A methionine on a loop, flanked by two short helical stretches, is the most distinctive residue of the binding site on the target, a PTS EIIB type-3 domain-containing protein from Thermoactinomycetaceae.

Target sequence: MNHTIRLLVICSWGATSSVLCQKINEAASQKGMALTAKAVGVKDWREHLESADLVMIEPQISHLRNEIEPVAKAHRKPFAQVDPVAFATMNGDQLLKQAASLLSTPRSLHRTE

The starting design was a helical minibinder of 65 residues: MSEEEKLEILKEIARAVKETAKEHGLSPEEKEELGQDPLLAFKEAMKVDNYPEYERIYKKLMAAN

This is the structural model for those sequences.
Amino acid sequence: MNHTIRLLVICSWGATSSVLCQKINEAASQKGMALTAKAVGVKDWREHLESADLVMIEPQISHLRNEIEPVAKAHRKPFAQVDPVAFATMNGDQLLKQAASLLSTPRSLHRTE
Amino acid sequence: MSEEEKLEILKEIARAVKETAKEHGLSPEEKEELGQDPLLAFKEAMKVDNYPEYERIYKKLMAAN
């Protein structure tokens, strides 16, 4: 059985969060990519972390990065902040590209810069 | 980034929010709420000096058809 890649989006429960995940899932379906995005709130992300393949945080909760990123790293989960412009335009294609890039070539692997 | 480029991004945001609201059948109140987080993300990402001007423009764009 092929494994579907599970993207965990940690959110503030704004109206945009569910639309964002829907847009990502639509883009993945259109490309034939086995990926599904799920939004969870700042109170619940710890419970969902182990089952996720990668983690992203919405721009509105960037102040929680210092709490979330170390835990994600300890679980060997790639981590990034959702691109703010792609978030603001609800651009599922761009967000899917960001997720795919995180899985195959994490930013830390490009250069020591 | 130029002011012109920032304005073009703001226009794209407003269009995306309106299209999404129509796609989901959102009420005017739900559309307004949907548009708040994108505007805030724009403010933080673009480091705009004259945010009240951009907010005013955005509200006009959101009201336009």
């Amino acid at each position: 059985m092929n494994h579907t890649i599970r993207l965990l989006v940690i959110c503030s429960w704004g109206a945009t969060s569910s639309v964002l995940c829907q847009k990502i899932n639509e883009a993945a379906s259109q490309k034939g990519m086995a990926l599904t995005a799920k939004a969870v709130g700042v109170k619940d992300w710890r419970e969902h972390l182990e089952s996720a393949d990668l983690v992203m945080i919405e721009p509105q909760i960037s102040h929680l990065r210092n709490e979330i990123e170390p835990v994600a790293k300890a679980h060997r989960k790639p981590f990034a902040q959702v691109d703010p412009v792609a978030f603001a335009t609800m651009n599922g294609d761009q967000l899917l590209k960001q997720a795919a890039s995180l899985l195959s070539t994490p930013r830390s692997l490009h250069r020591t810069e | 980034m130029s002011e012109e480029e920032k304005l073009e991004i703001l226009k794209e945001i407003a269009r995306a929010v309106k299209e999404t609201a129509k796609e989901h059948g959102l009420s005017p109140e739900e559309k307004e709420e949907l548009g708040q987080d994108p505007l805030l993300a724009f403010k933080e990402a673009m480091k705009v000096d004259n945010y009240p001007e951009y907010e005013r423009i955005y509200k006009k764009l959101m009201a336009a058809n």

All structures and binding effects described here were predicted by computation, and none was measured. In the starting model, binder helix 1 lay against target V19, K23, A88, T89 and M90, while helix 2 met target A15, Q60, P84, F87, A88 and M90. Each mutant carried one substitution and was compared with the template, meaning the best design up to that point.

## E23K

Binder E23, in helix 1, formed a salt bridge with target K23 but also lay near the negative charge of target E26. The charge reversal E23K was expected to reduce affinity, and the starting design remained the template. The mutant could not be placed reliably on the target. Exchanging attraction to target K23 for repulsion probably outweighed any relief near E26.

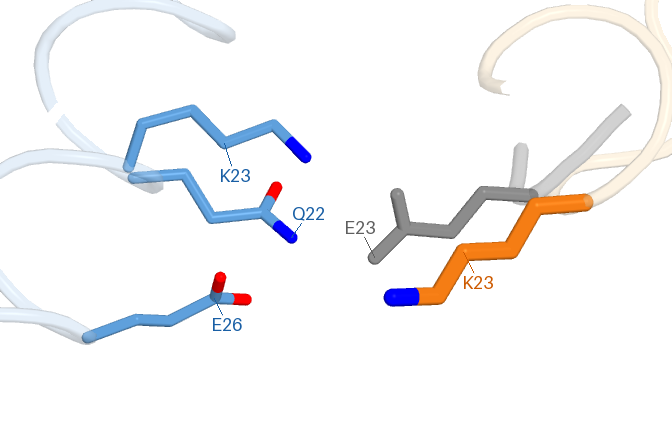
E23K overlaid on the earlier design's pose, with the old side chain in gray, the new one in orange and target Q22, K23 and E26 in blue. Only one of the repeated predictions is pictured each time, with dashes for its possible hydrogen bonds; the text follows the consensus of the predictions, so the two can differ.

## D37E

D37E lengthened an acidic side chain in helix 2 that hydrogen-bonded to target Q60 and rested against F87. The result was a large predicted gain, and the mutant became the template. The glutamate kept both partners, touched target G14 and added hydrogen bonds to S12 and T16, including the T16 backbone. Elsewhere, binder H24 gained a hydrogen bond to target Q22. The extra methylene apparently brought the carboxylate within reach of more hydrogen-bond donors, enough to offset its approach to the acidic target residue E58.

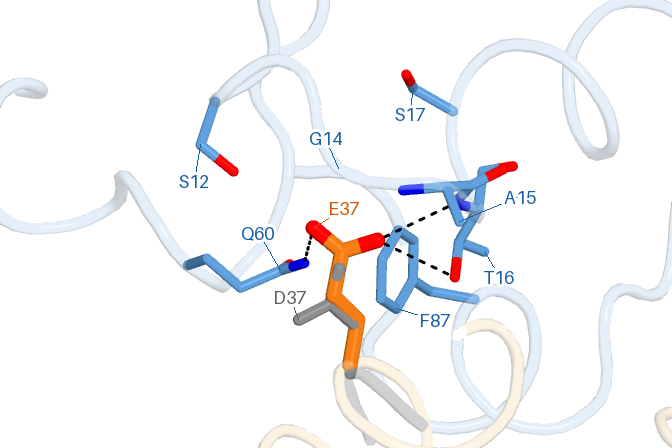
D37E with target S12, G14, T16, Q60 and F87.

## E23K in the D37E background

The E23K substitution was repeated on the new template, where binder E23 still paired with target K23. Predicted binding was much weaker, so the glutamate stayed. Again no dependable model of the complex emerged, consistent with a cost for placing a positive charge opposite the target's lysine.

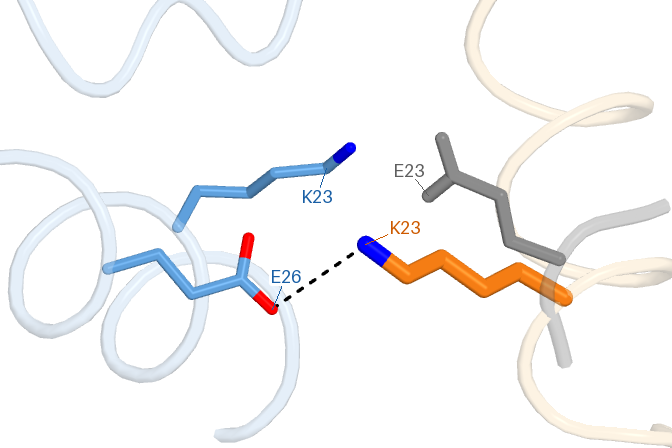
E23K beside target K23 and E26.

## P38R

P38R replaced a helix 2 proline that rested on target A88. This mutant was predicted to bind much more tightly and became the template, now carrying both D37E and P38R. The arginine extended across target F87, A88 and M90 and donated a hydrogen bond to the F87 backbone, a combination that plausibly explained the gain. Nearby contacts also shifted. Binder T20 gained a hydrogen bond to target K23 and contact with M90, binder L34 moved its packing from target A15 to T16 while losing a backbone hydrogen bond to T16, and binder E37 drew away from target G14.

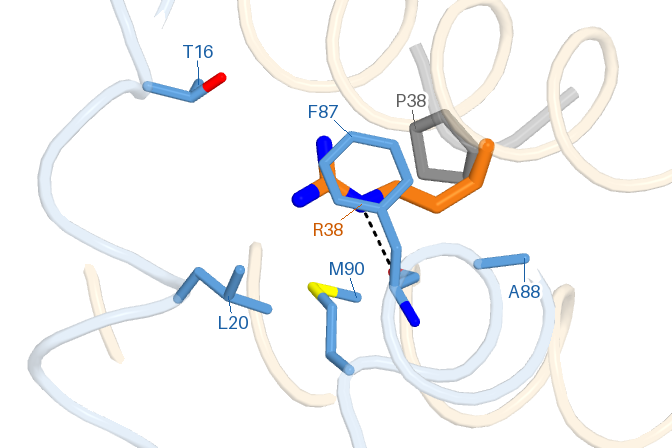
P38R with target T16, L20, F87, A88 and M90.

## A45I

Binder A45, in helix 2, sat against target P84, and A45I put a larger, branched side chain there. The calculation disfavored the substitution, and it was not kept. The isoleucine reached target V85 as well as P84, but binder I9 lost its own contact with V85. The added bulk may have displaced existing packing instead of adding to it.

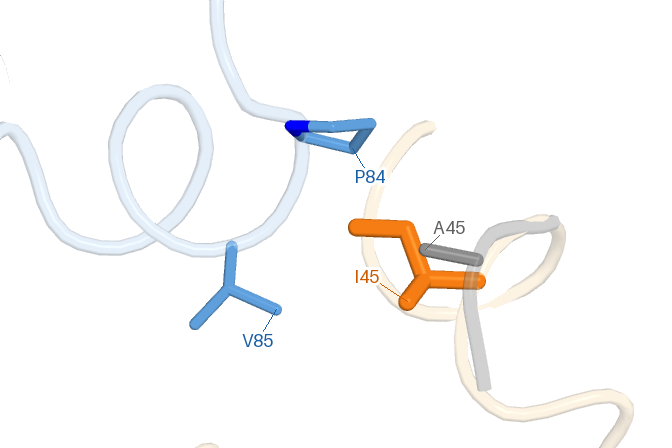
A45I next to target P84 and V85.

## I9V

I9V removed one carbon from the helix 1 residue that contacted target V85. Predicted binding was essentially unchanged, and the template kept its isoleucine. The valine only grazed target V85 and T89, suggesting that close packing here contributed little. By the same reasoning, loss of the I9 contact was unlikely to be the whole explanation for A45I.

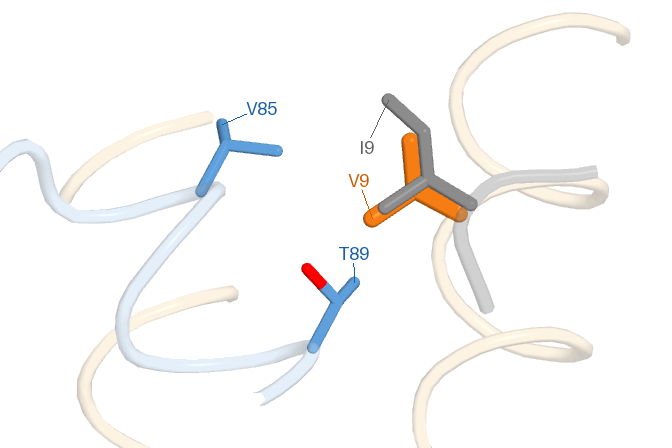
I9V with target V85 and T89.

## L34G

Binder L34, in helix 2, lay against target T16 and M90, and L34G removed its side chain. A large predicted loss followed, leaving the template as it was. Glycine made only marginal contact with target T16, and binder T20 disengaged from target K23, although binder R38 gained a hydrogen bond to T16. Lost hydrophobic packing was the likely cause, perhaps compounded by glycine's poor helix propensity.

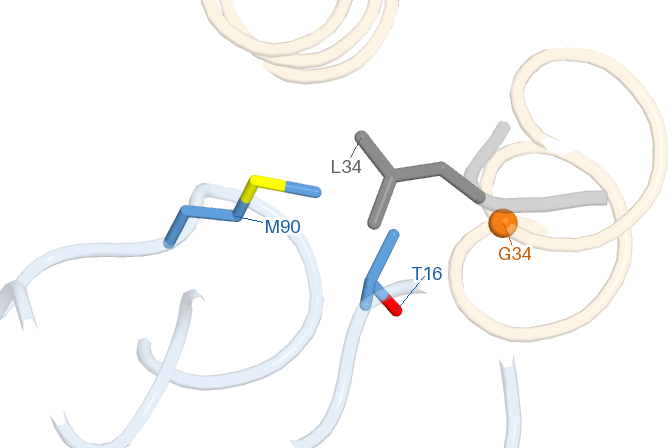
L34G with target T16 and M90.

## R38L

R38L substituted a nonpolar side chain for the arginine that covered target F87, A88 and M90 and hydrogen-bonded to the F87 backbone. It was expected to reduce affinity sharply and was set aside. Leucine touched the same residues but could not form the hydrogen bond. Packing alone therefore seemed insufficient to replace arginine's charged, hydrogen-bonding tip.

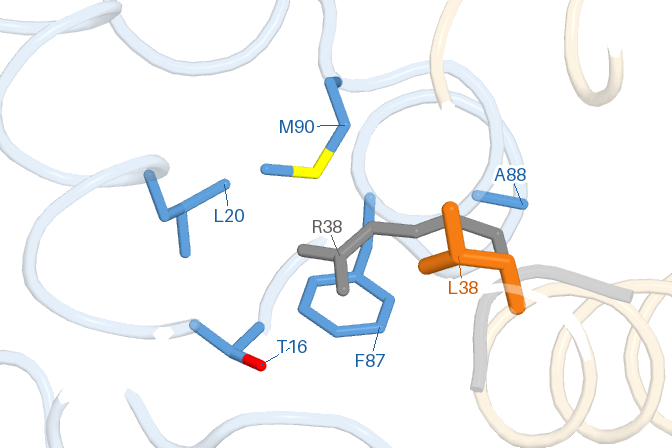
R38L among target T16, L20, F87, A88 and M90.

## L34Y

L34Y introduced an aromatic ring where the binder's leucine met target T16 and M90. The mutant was predicted to bind far more weakly, and leucine was retained. Tyrosine reached both residues, but binder T20 lost its hydrogen bond to target K23 and its packing against K23 and M90. The ring may have pushed helix 1 away from the surface. Together with L34G, this suggested that the position needed a side chain of intermediate size.

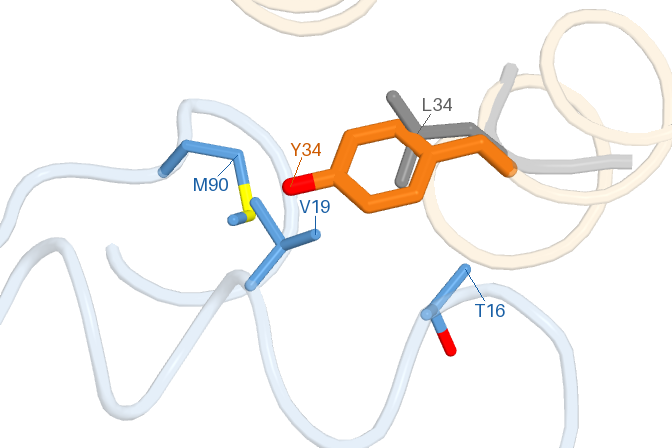
L34Y with target T16, V19 and M90.

## R38K

R38K changed the type of basic side chain at the position that spanned target F87, A88 and M90 and bonded to the F87 backbone. Predicted binding was weaker, so the template kept arginine. Lysine preserved these interactions, while binder E37 settled against target F87 and moved near the like-charged target E58. That repulsion, or the loss of the broad, flat guanidinium group, may have accounted for the difference.

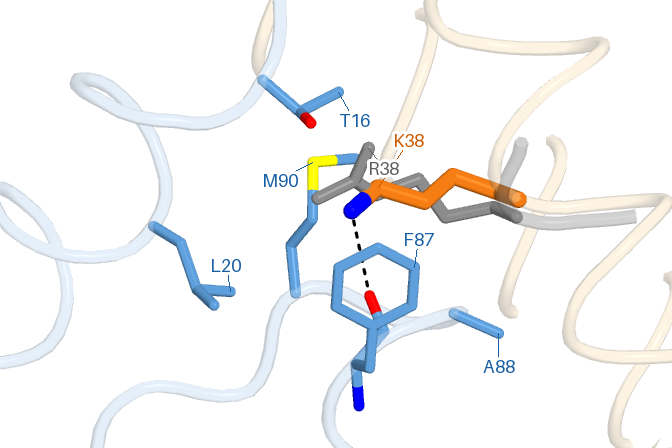
R38K alongside target T16, L20, F87, A88 and M90.

## R38Q

With R38Q, a neutral amide took the place of the arginine lying over target F87, A88 and M90. The calculation strongly disfavored this mutant, and it was not carried forward. Glutamine nevertheless hydrogen-bonded to target T16 and to the backbone of F87 and A88, and it packed against T16, A88 and M90, though no longer F87. Binder E37 also gained hydrogen bonds to the target backbone at A15 and T16. These contacts did not readily explain the loss. Across the variants at position 38, a long, positively charged side chain appeared to matter more than additional hydrogen bonds, even though no salt bridge was seen.

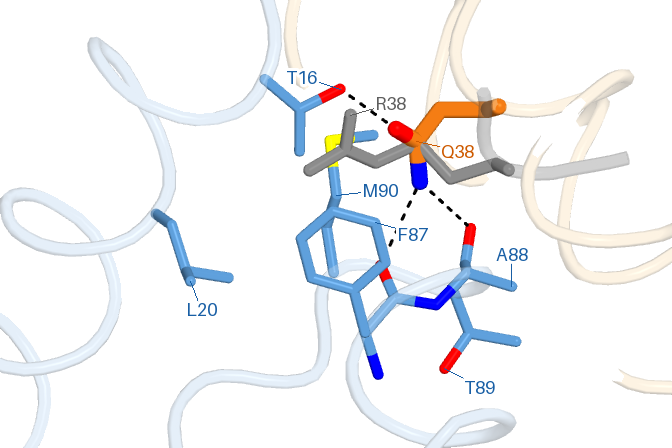
R38Q with target T16, F87, A88, T89 and M90.

## A16T

Binder A16, in helix 1, only brushed target T89 and M90, and A16T added a hydroxyl and a methyl group. The substitution gave a predicted loss and was dropped. The new threonine packed against target T89 and hydrogen-bonded to its backbone, so the contacts offered no clear cause. A β-branched residue may have been poorly suited to a confined helical position.

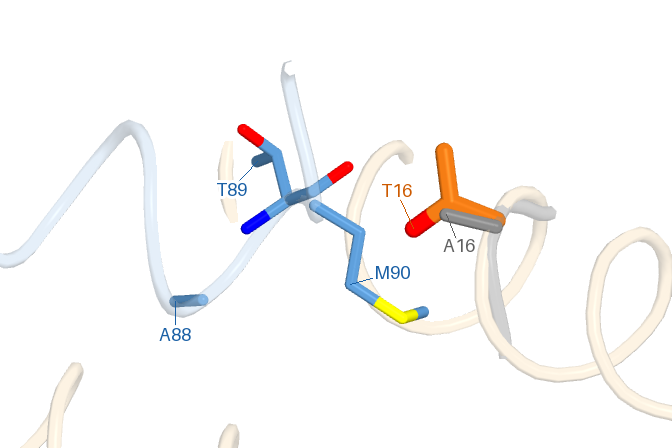
Binder substitution A16T with target A88, T89 and M90.

## A16W

A16W placed an indole ring at the same position, where alanine lightly touched target T89 and M90. Affinity was expected to fall steeply, and alanine remained in the template. The calculation found no reliable binding arrangement, so new contacts could not be assigned. Both results at this position were consistent with there being little room beyond a methyl group.

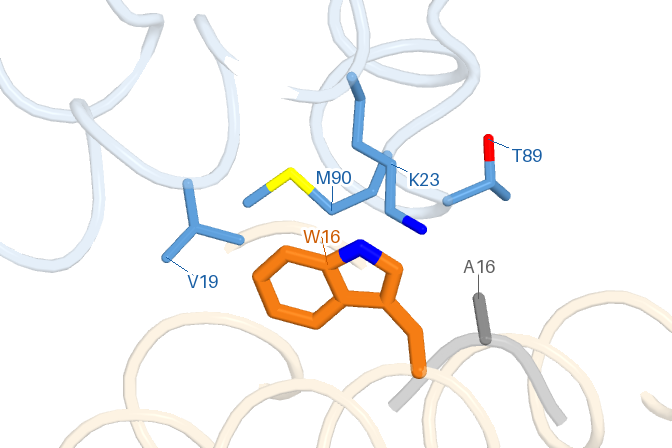
A16W with target V19, K23, T89 and M90.

## T20I

Binder T20, in helix 1, contacted target V19, K23 and M90 and hydrogen-bonded to K23. The T20I mutant, still β-branched but without the hydroxyl, was predicted to bind more weakly and was not adopted. Isoleucine maintained the packing but not the hydrogen bond, which suggested that a polar partner for the target's lysine was worth more than extra hydrophobic surface.

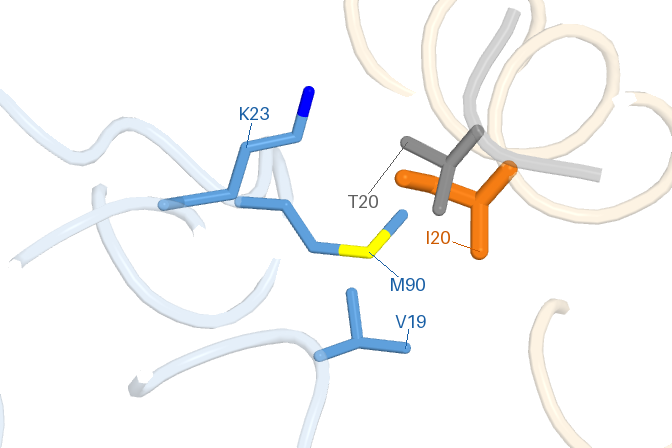
T20I against target V19, K23 and M90.

## L26Y

L26Y altered the loop between binder helices 1 and 2, where leucine leaned on target T16. The calculation neither favored nor disfavored the substitution, and the template was unchanged. Tyrosine made the same contact, probably because the loop left room for a ring without offering it a new partner.

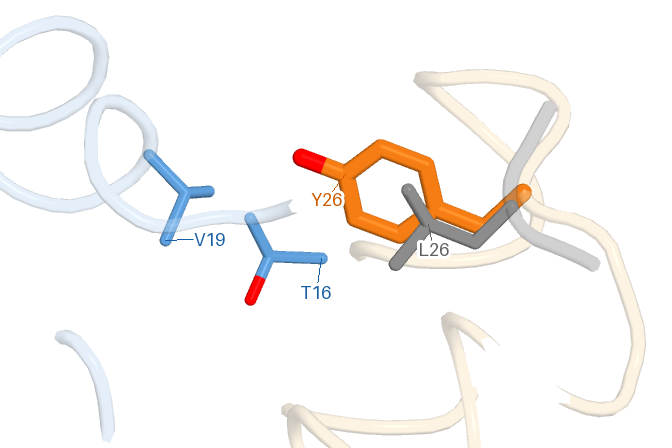
L26Y near target T16 and V19.

## A41Y

Binder A41, in helix 2, faced target F87, and A41Y exchanged its methyl group for an aromatic side chain. The predicted loss was large, and alanine was kept. No trustworthy placement on the target was obtained. Because alanine already reached F87, tyrosine most likely could not fit without forcing the surfaces apart.

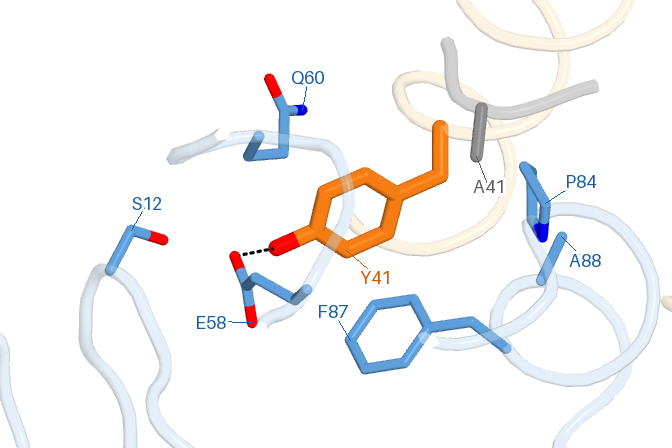
A41Y with target S12, E58, Q60, P84, F87 and A88.

## Final design and site preferences

The best design overall carried D37E and P38R and was predicted to bind much more tightly than the starting design, with a confidently modelled interface.

Final sequence: MSEEEKLEILKEIARAVKETAKEHGLSPEEKEELGQERLLAFKEAMKVDNYPEYERIYKKLMAAN

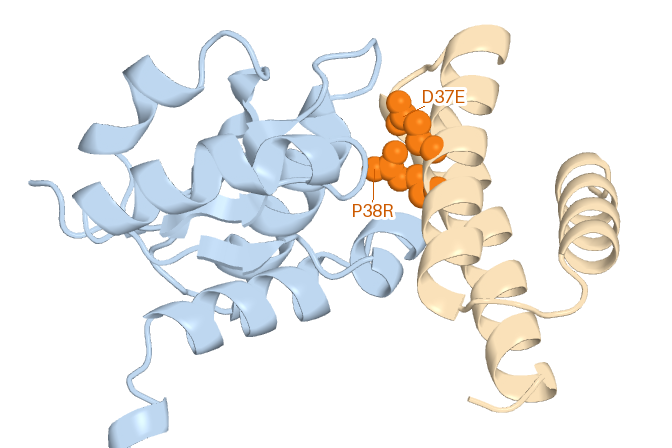
The final complex, with the target in pale blue, the binder in pale orange and the side chains introduced by D37E and P38R as orange spheres.

The predictions favored a binder anchored by adjacent charged residues in helix 2. Position 37 did better with glutamate than with aspartate. Its hydrogen bond to target Q60 persisted in the final model, whereas its contacts around target T16 varied between models. Position 38 favored a long, positive side chain able to cover target F87, A88 and M90 and bond to the F87 backbone, with arginine ahead of lysine and well ahead of proline, leucine and glutamine.

Around this pair, the calculations favored a medium-sized hydrophobic residue, leucine, at binder position 34 against target T16 and M90, and threonine at 20 and glutamate at 23 as partners for target K23. Binder positions 9 and 26 tolerated the substitutions tried, without predicted benefit. The changes to avoid, according to the predictions, were a positive charge at binder position 23, loss of the hydroxyl at 20, glycine or a bulky ring at 34, and larger side chains in place of the alanines at 16, 41 and 45.